# Design review: a nanobody against a bacterial M23 peptidase domain

The nanobody covered a patch of strands and adjoining loops on a bacterial peptidase M23 domain-containing protein, where hydrophobic side chains lay beside acidic and basic ones. All structures and binding effects described here were inferred by computation, not observed.

Target sequence: MPYSTAEGGNKGIDISAARGTPIYAAGAGKVVYVGNQLRGYGNLIMIKHNEDYITAYAHNDTLLVNNGQSVKAGQKIATMGSTDADSVRLHFQIRYRATAIDPLRYLPPQGSKPKC

Starting nanobody: QVQLVESGGGLVQAGGSLRLSCAASGSTSSISITGWYRQAPGKQRELVAAITSGGSTNYADSVKGRFTISRGNAKNTVYLQMNSLSVEDTAVYYCAATHFYIEIIITNENYFDYWGQGTQVTVSS

Backbone model:
């Protein structure tokens, strides 16, 4: 699903693929959250890249990183699942400070996106 | 581009109270969460309390019912009221802030980008 600013709209992008598809970090950073406490996100990873940007990776089946862990761009961090979702997919967000932003407008045209 | 200055620390008898202040300056309008951490000698720094720009609060279990975090009317100052102090509360207390908002408790100190230099709280028996 594409990003939307409408009330109740998609705060990121959704990428469908087979269950177990590797999920990769969009950039280097430090893991600031791993868990399932945000309702509707399932098994969730958040990675802080700098003082302005966090990426979020939702609905995962397995989580391969821990809170406080440093990651490199393209590092495998999870596998795709359907936790708190009605179908197998990755839900990916980029957050600029307190606001989810359109990932397609921020990411370079090439492989900065999470891979499925 | 956010600066934090703590004040209000000092020496206090067990059972007593202190009020810590954290004054923020710089790009303060975009701060989403302000928190207090503490570090006792030889221990890791731990979250004590946090307050969101919307006023929601969270506390470590060890301080619930004794400590209160609040925001001043001027918006740029956050307070930690510490009551019923014991020797185990002795630590350097740090104010921390972040622009990021996540609705759940983030105890991982890497979440916070701005830190004060700390204020010493010493509780004597």
């Amino acid at each position: 699903m594409p990003y939307s600013t409408a009330e109740g709209g998609n705060k990121g992008i959704d990428i469908s693929a087979a269950r177990g598809t590797p999920i990769y970090a969009a950039g280097a950073g430090k893991v600031v959250y791993v868990g399932n406490q945000l309702r509707g996100y399932g098994n969730l990873i958040m990675i802080k890249h700098n003082e302005d940007y966090i990426t979020a990776y939702a609905h995962n089946d397995t989580l391969l990183v821990n809170n406080g862990q440093s990651v490199k761009a393209g590092q495998k961090i999870a596998t795709m699942g359907s936790t708190d979702a009605d179908s197998v997919r990755l839900h990916f967000q980029i957050r600029y400070r307190a606001t989810a932003i359109d990932p397609l407008r921020y990411l370079p045209p090439q492989g900065s996106k999470p891979k499925c | 581009q956010v600066q934090l200055v703590e004040s209000g620390g000092g020496l206090v008898q067990a059972g007593g109270s202190l009020r810590l202040s954290c004054a923020a300056s710089g790009s303060t309008s975009s701060i989403s969460i302000t928190g207090w951490y503490r570090q006792a000698p030889g221990k890791q720094r731990e979250l004590v309390a946090a307050i969101t720009s919307g006023g929601s609060t969270n506390y470590a279990d060890s301080v619930k019912g004794r400590f209160t975090i609040s925001r001043g009317n001027a918006k740029n100052t956050v307070y930690l009221q510490m009551n019923s102090l014991s020797v185990e509360d002795t630590a350097v207390y740090y104010c921390a802030a972040t622009h990021f908002y996540i609705e759940i408790i983030i105890t991982n100190e890497n979440y916070f980008d701005y830190w004060g230099q700390g204020t010493q709280v010493t509780v004597s028996s």

Numbering runs sequentially along each chain and follows no antibody scheme. Each step mutated the parent sequence, meaning the best nanobody so far, within its CDR3 loop unless otherwise noted.

## 1. His99→Arg and Asp113→Ser

His99 rested against target Arg97, while Asp113 formed a salt bridge with target Lys48 and touched Glu51. Predicted binding was greatly improved, and both mutations were kept.

Arg99 formed a salt bridge with target Asp52 and a backbone hydrogen bond with Ala98, and Ser113 hydrogen-bonded to target Lys48. The new charge pair may have outweighed repulsion from the nearby target Arg97, although neither mutation was tested alone.

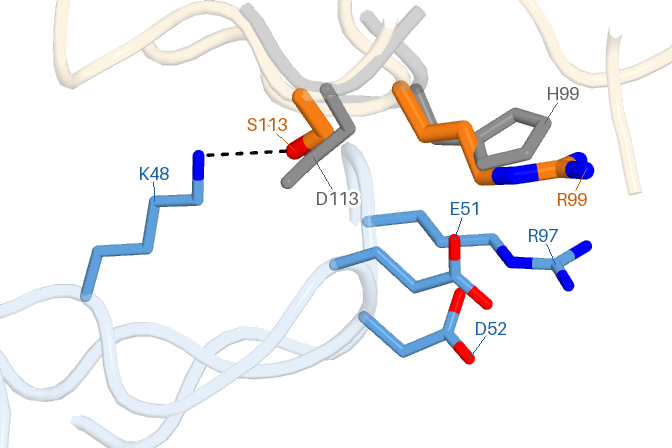
His99→Arg and Asp113→Ser, with old side chains in gray, new ones in orange, and target Lys48, Glu51, Asp52 and Arg97 in blue. In every panel, a dashed line is a polar contact in that particular model; the discussion ignores those that don't recur across predictions.

## 2. Phe100→Met and Ser113→Gly

Phe100 lay among target Lys48, Glu51, Asp52, Tyr53, Ile54 and Arg97, and Ser113 hydrogen-bonded to that same lysine. The variant came out far behind in the prediction and was dropped.

It could not be placed reliably on the target. Losing both a well-surrounded ring and a hydrogen-bonding hydroxyl was a plausible cause.

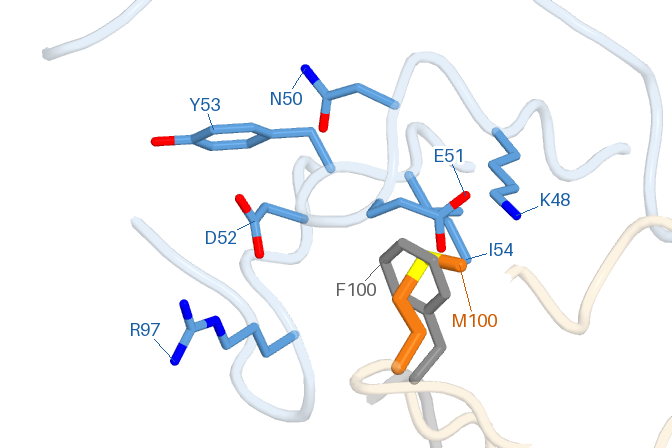
Phe100→Met among target Lys48, Glu51, Asp52, Tyr53, Ile54 and Arg97.

## 3. Phe100→Lys, Ser113→Glu and Tyr114→His

All three original residues touched target Glu51, with Tyr114 also hydrogen-bonding to it. The modelled interaction became much weaker, so the parent sequence stood.

No dependable binding geometry emerged. Lysine may have replaced the ring's packing poorly, and Glu113 may have been repelled by target Glu51.

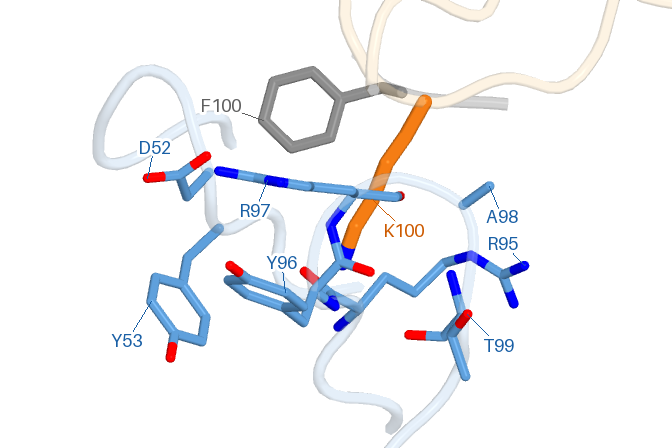
Phe100→Lys overlaid on the parent's pose, near target Asp52, Tyr53, Arg95 and Arg97.

## 4. Phe100→Gln and Asn108→Tyr

Phe100 occupied its site beside target Ile54, while Asn108 hydrogen-bonded to target Asn67 and the backbone of Val32. This pair was predicted to be very harmful and was discarded.

The new contacts were uncertain, but glutamine offered less hydrophobic surface than phenylalanine, and tyrosine was probably too bulky to reproduce asparagine's bonds.

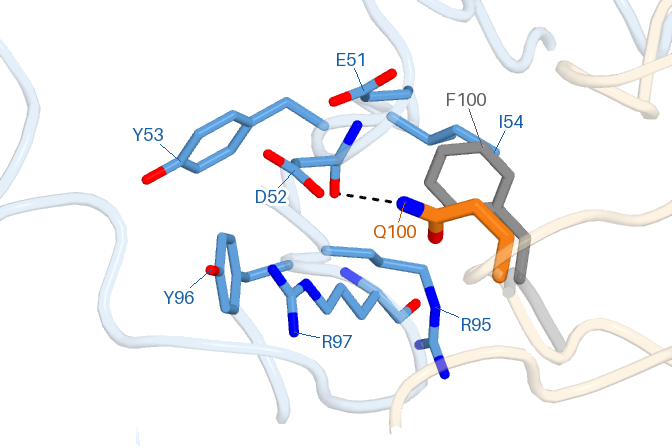
Phe100→Gln with target Glu51, Asp52, Tyr53, Ile54 and Arg97.

## 5. Tyr101→Phe and Ile106→Ala

Tyr101 made a backbone hydrogen bond to target Arg95, and Ile106 lay against target Tyr33 and Met46. Predicted binding was reduced, and neither mutation was retained.

Phe101 touched target Ala98, but Ala106 had no steady partner, and binder Ile102 lost target Leu38, Met46 and Arg95. A new salt bridge from binder Glu103 to target Arg95 apparently did not make up for the thinner hydrophobic packing.

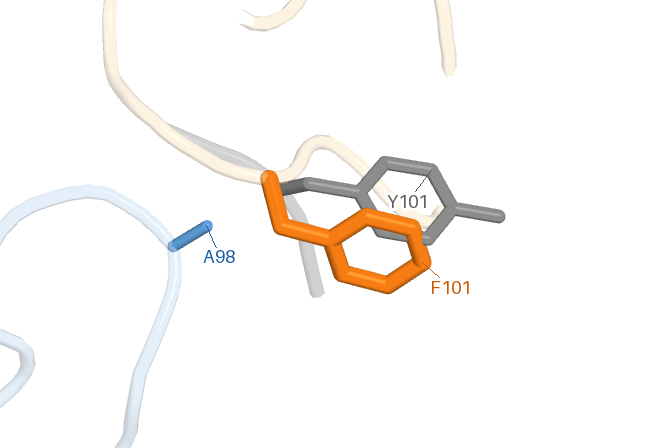
Tyr101→Phe beside target Ala98.

## 6. Ile102→Leu and Tyr111→Phe

Ile102 contacted target Leu38, Met46 and Arg95, while Tyr111 covered target Val32 and Ile54. The variant was predicted to bind more weakly and was set aside.

Phe111 kept the tyrosine's partners, whereas Leu102 no longer reached target Leu38. Leucine's different branching may have fitted less well, though its effect was not isolated.

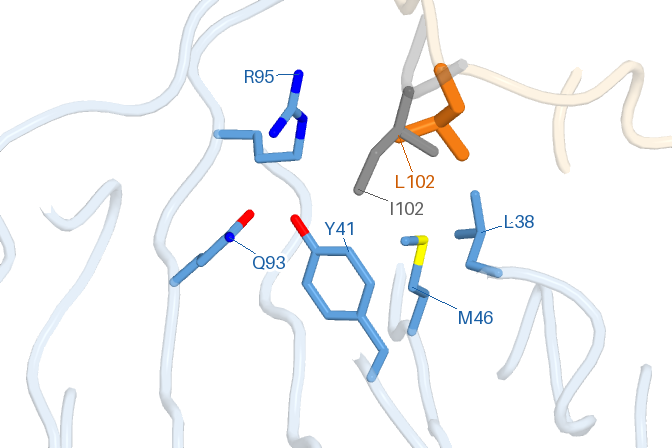
Ile102→Leu with target Leu38, Met46 and Arg95.

## 7. Phe100→Leu, Phe112→Trp and Tyr114→Phe

Phe100 spanned the site between target Lys48 and Arg97. Phe112 made a backbone hydrogen bond to target Lys48, and Tyr114 hydrogen-bonded to target Glu51. The variant came out ahead in the prediction and became the parent sequence.

Leu100 kept the ring's partners except target Arg97, Trp112 only grazed target Lys48, and Phe114 still leaned on target Glu51. Binder Arg99 gained a salt bridge to that glutamate, and binder Tyr101 gained a backbone hydrogen bond with target Arg97. Leucine seemed an adequate hydrophobic substitute, and the benefit may have come from these neighbouring adjustments.

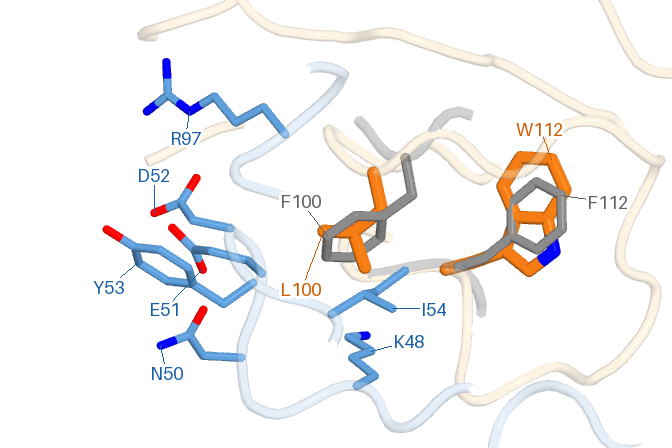
Phe100→Leu and Phe112→Trp with target Lys48, Glu51, Asp52, Ile54 and Arg97.

## 8. Arg99→Lys, Asn108→Ser and Tyr111→Trp

Arg99 paired with target Glu51 and Asp52, Asn108 now bonded to the backbone of target Val31, and Tyr111 touched target Val32. The modelled interaction weakened, leaving the parent sequence in place.

Lys99 kept both salt bridges, and Trp111 added contacts with target Ile54 and Lys48. However, Ser108 lacked asparagine's hydrogen bond, and binder Tyr101 lost its bond to target Arg95. These losses may have mattered more.

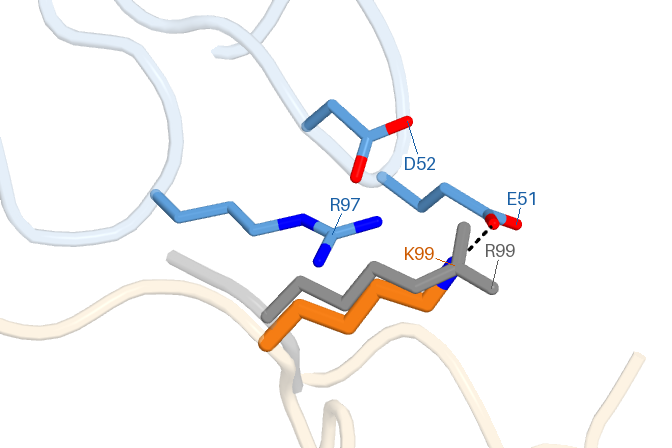
Arg99→Lys beside target Glu51, Asp52 and Arg97.

## 9. Arg99→His, Leu100→Phe and Tyr111→Phe

Arg99 and Leu100 both met target Glu51 and Asp52, while Tyr111 sat on target Val32. Together the mutations were predicted to be harmful, and the variant was not kept.

Phe100 reached target Arg97 and Phe111 added target Ile54, but His99 formed neither of arginine's salt bridges. Histidine, shorter and mostly neutral, probably suited the acidic loop less well.

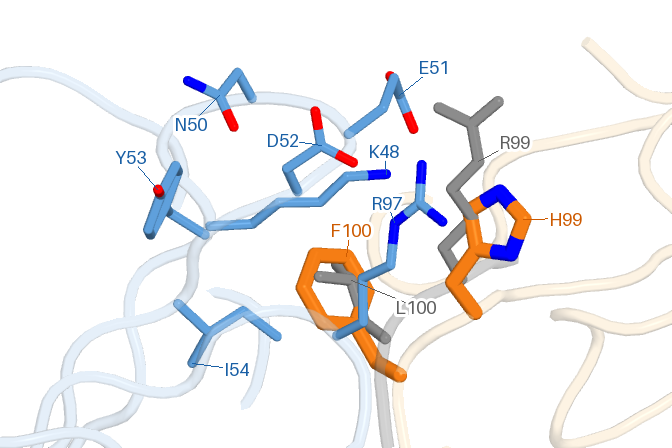
Leu100→Phe and Arg99→His with target Glu51, Asp52, Ile54 and Arg97.

## 10. Ser30→Trp, Leu100→Phe and Ser113→Arg

Ser30, in CDR1, touched target Arg97, while Leu100 and Ser113 both contacted target Lys48 and Glu51. Predicted binding was sharply reduced, and the parent sequence remained.

The complex had no trustworthy arrangement. Since Phe100 had fitted earlier designs, likelier causes were crowding by Trp30 or repulsion between Arg113 and target Lys48.

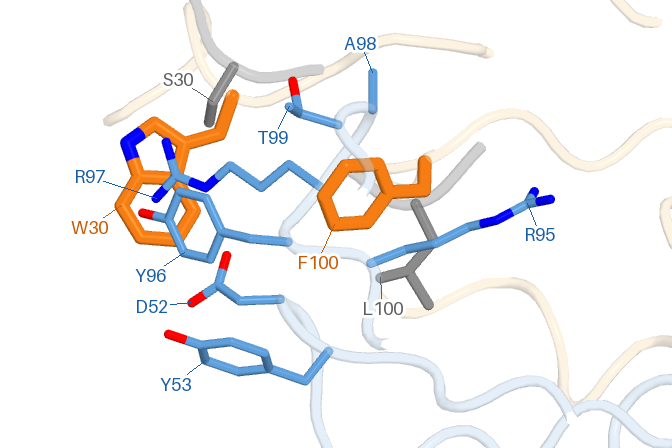
Leu100→Phe and Ser30→Trp overlaid on the parent's pose, near target Asp52, Tyr53, Arg97 and Ala98.

## 11. Arg99→Trp, Tyr101→Asp and Ile104→Val

Arg99 engaged the target's acidic loop, Tyr101 ran alongside target Arg95, Arg97 and Ala98, and Ile104 touched target Tyr33, Gln37 and Leu38. The variant fell far behind in the prediction and was dropped.

Its placement was unresolved. Removing a positive charge, an aromatic ring and some hydrophobic bulk may have weakened several parts of the interface at once.

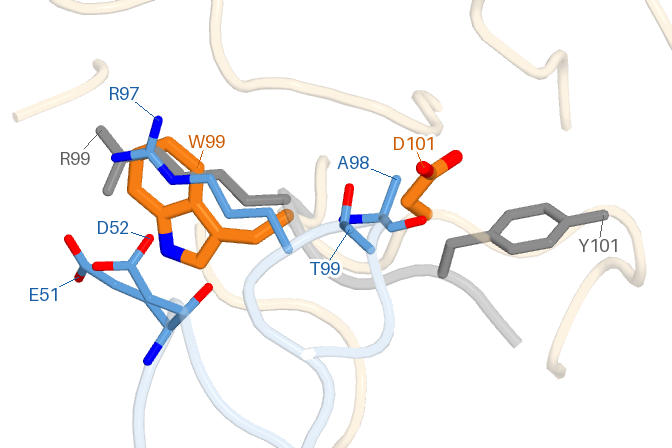
Arg99→Trp and Tyr101→Asp overlaid on the parent's pose, near target Glu51, Asp52, Arg97 and Ala98.

## 12. Arg99→Lys, Asn108→Leu and Ser113→Val

Arg99 bridged to target Glu51 and Asp52, while Asn108 and Ser113 hydrogen-bonded to target Val31 and Lys48, respectively. This combination was predicted to bind much more weakly and went no further.

No contacts could be assigned with confidence. Leucine and valine side chains cannot form hydrogen bonds, which offered one explanation.

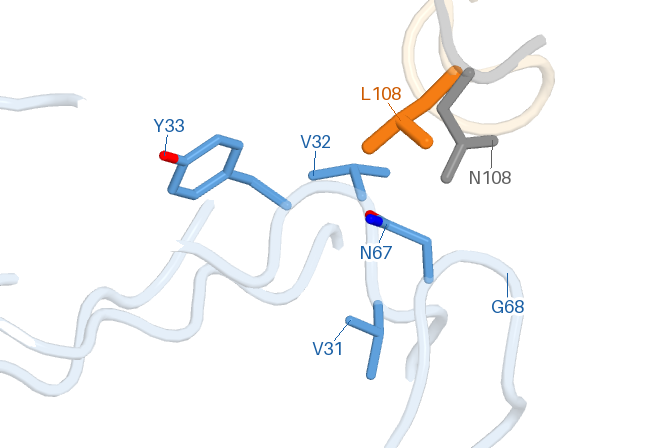
Asn108→Leu overlaid on the parent's pose, near target Val31, Val32 and Asn67.

## 13. Leu100→Phe, Ile105→Leu and Tyr111→Phe

Leu100 lay against the target's acidic loop, Ile105 had no consistent target contact, and Tyr111 touched target Val32. The modelled interaction grew stronger, and all three mutations were carried forward.

Leu105 settled onto target Val32, Tyr33 and Met46, Phe100 regained target Arg97, and Phe111 touched target Ile54 while making a backbone hydrogen bond to Lys48. Added hydrophobic packing plausibly outweighed the loss of binder Tyr101's backbone bonds and Arg99's bridge to target Glu51. Step 9 had introduced the same two phenylalanines, so the difference lay in Leu105, the retained Arg99, or both.

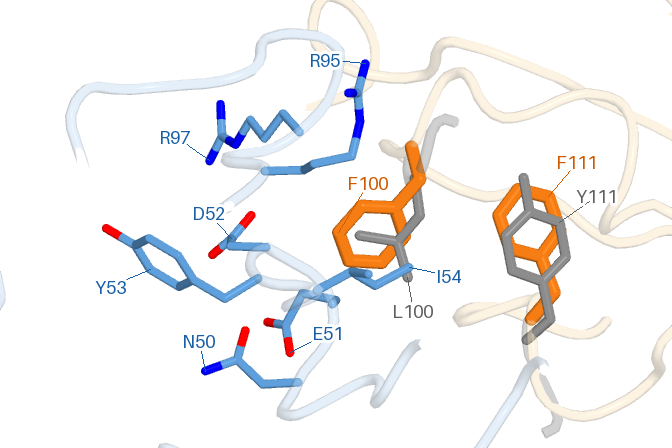
Leu100→Phe and Tyr111→Phe with target Glu51, Asp52, Tyr53, Ile54 and Arg97.

## 14. Ser30→Gln, Phe100→Arg and Ile102→Met

Ser30 of CDR1 and Phe100 both touched target Arg97, and Ile102 contacted target Met46, Ile54 and Arg95. Predicted binding was greatly reduced, so the mutations were discarded.

The model gave no reliable orientation. Arg100 would have brought positive charge near target Arg97 and Lys48, into a site that seemed to prefer hydrophobic packing.

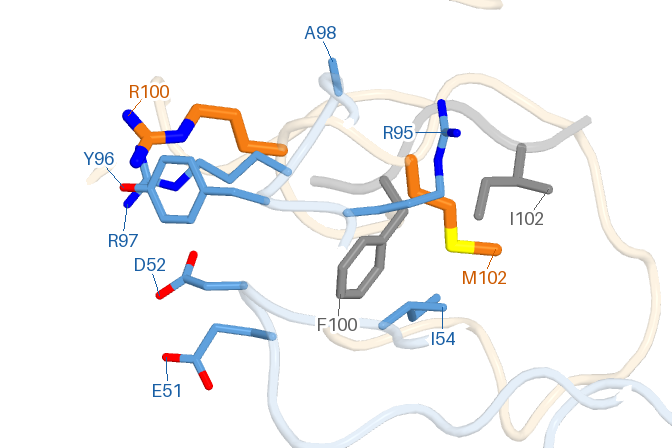
Phe100→Arg and Ile102→Met with target Asp52, Ile54, Arg95 and Arg97.

## 15. Ser32→Gly, Leu105→Asn and Asn110→Thr

Ser32, in CDR1, brushed target Ala98, and Leu105 covered target Val32, Tyr33 and Met46. Asn110 touched target Lys30 and made a backbone hydrogen bond to Lys48. The set was predicted to be strongly harmful and was not adopted.

With the geometry uncertain, a polar Asn105 on a hydrophobic patch was a reasonable suspect, though either other mutation could have altered a loop's shape.

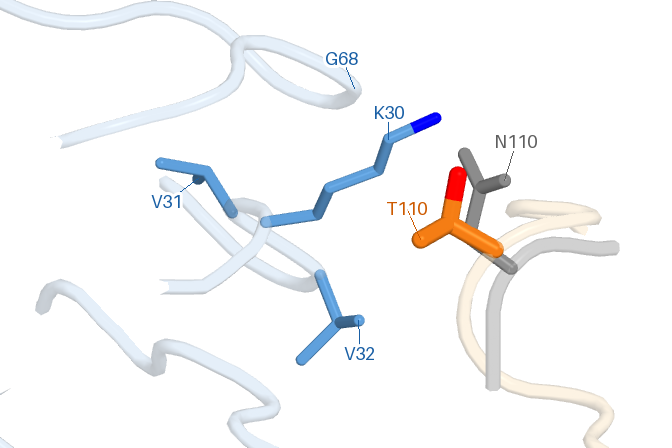
Asn110→Thr with target Lys30, Val31, Val32 and Gly68.

## The final design and what the target favored

The best design came from step 13 and was predicted to bind far more tightly than the start, with moderate confidence in its modelled interface. It carried His99→Arg, Ile105→Leu, Tyr111→Phe, Phe112→Trp, Asp113→Ser and Tyr114→Phe.

Final nanobody: QVQLVESGGGLVQAGGSLRLSCAASGSTSSISITGWYRQAPGKQRELVAAITSGGSTNYADSVKGRFTISRGNAKNTVYLQMNSLSVEDTAVYYCAATRFYIEILITNENFWSFWGQGTQVTVSS

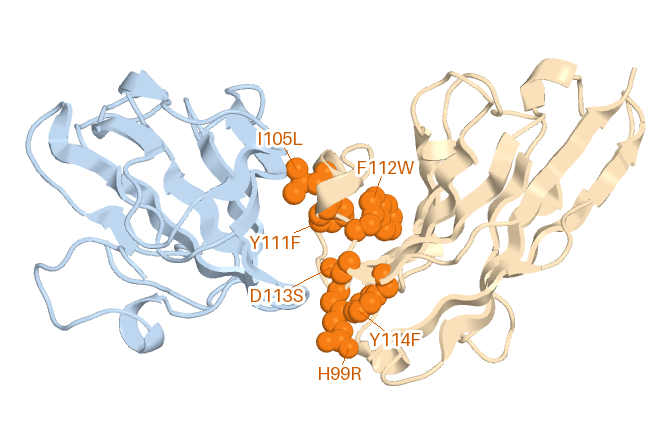
The final complex, with the target in pale blue, the binder in pale orange and side chains that differ from the start as orange spheres.

CDR3 carried nearly the whole interface. Because mutations always came in groups, the preferences at individual positions remained inferences. The predictions favored arginine at binder position 99, facing target Asp52, and phenylalanine or leucine at 100. They also favored branched hydrophobic residues at binder positions 102, 104 and 105, over target Val32, Tyr33, Leu38, Met46 and Ile54. Small polar side chains suited binder positions 108 and 113, with asparagine bonding to the target's backbone and serine to its Lys48.

The predictions disfavored variants with methionine or a polar or charged residue at binder position 100, as well as those that replaced Arg99, Asn108 or Ser113 or removed hydrophobic bulk at 105 or 106.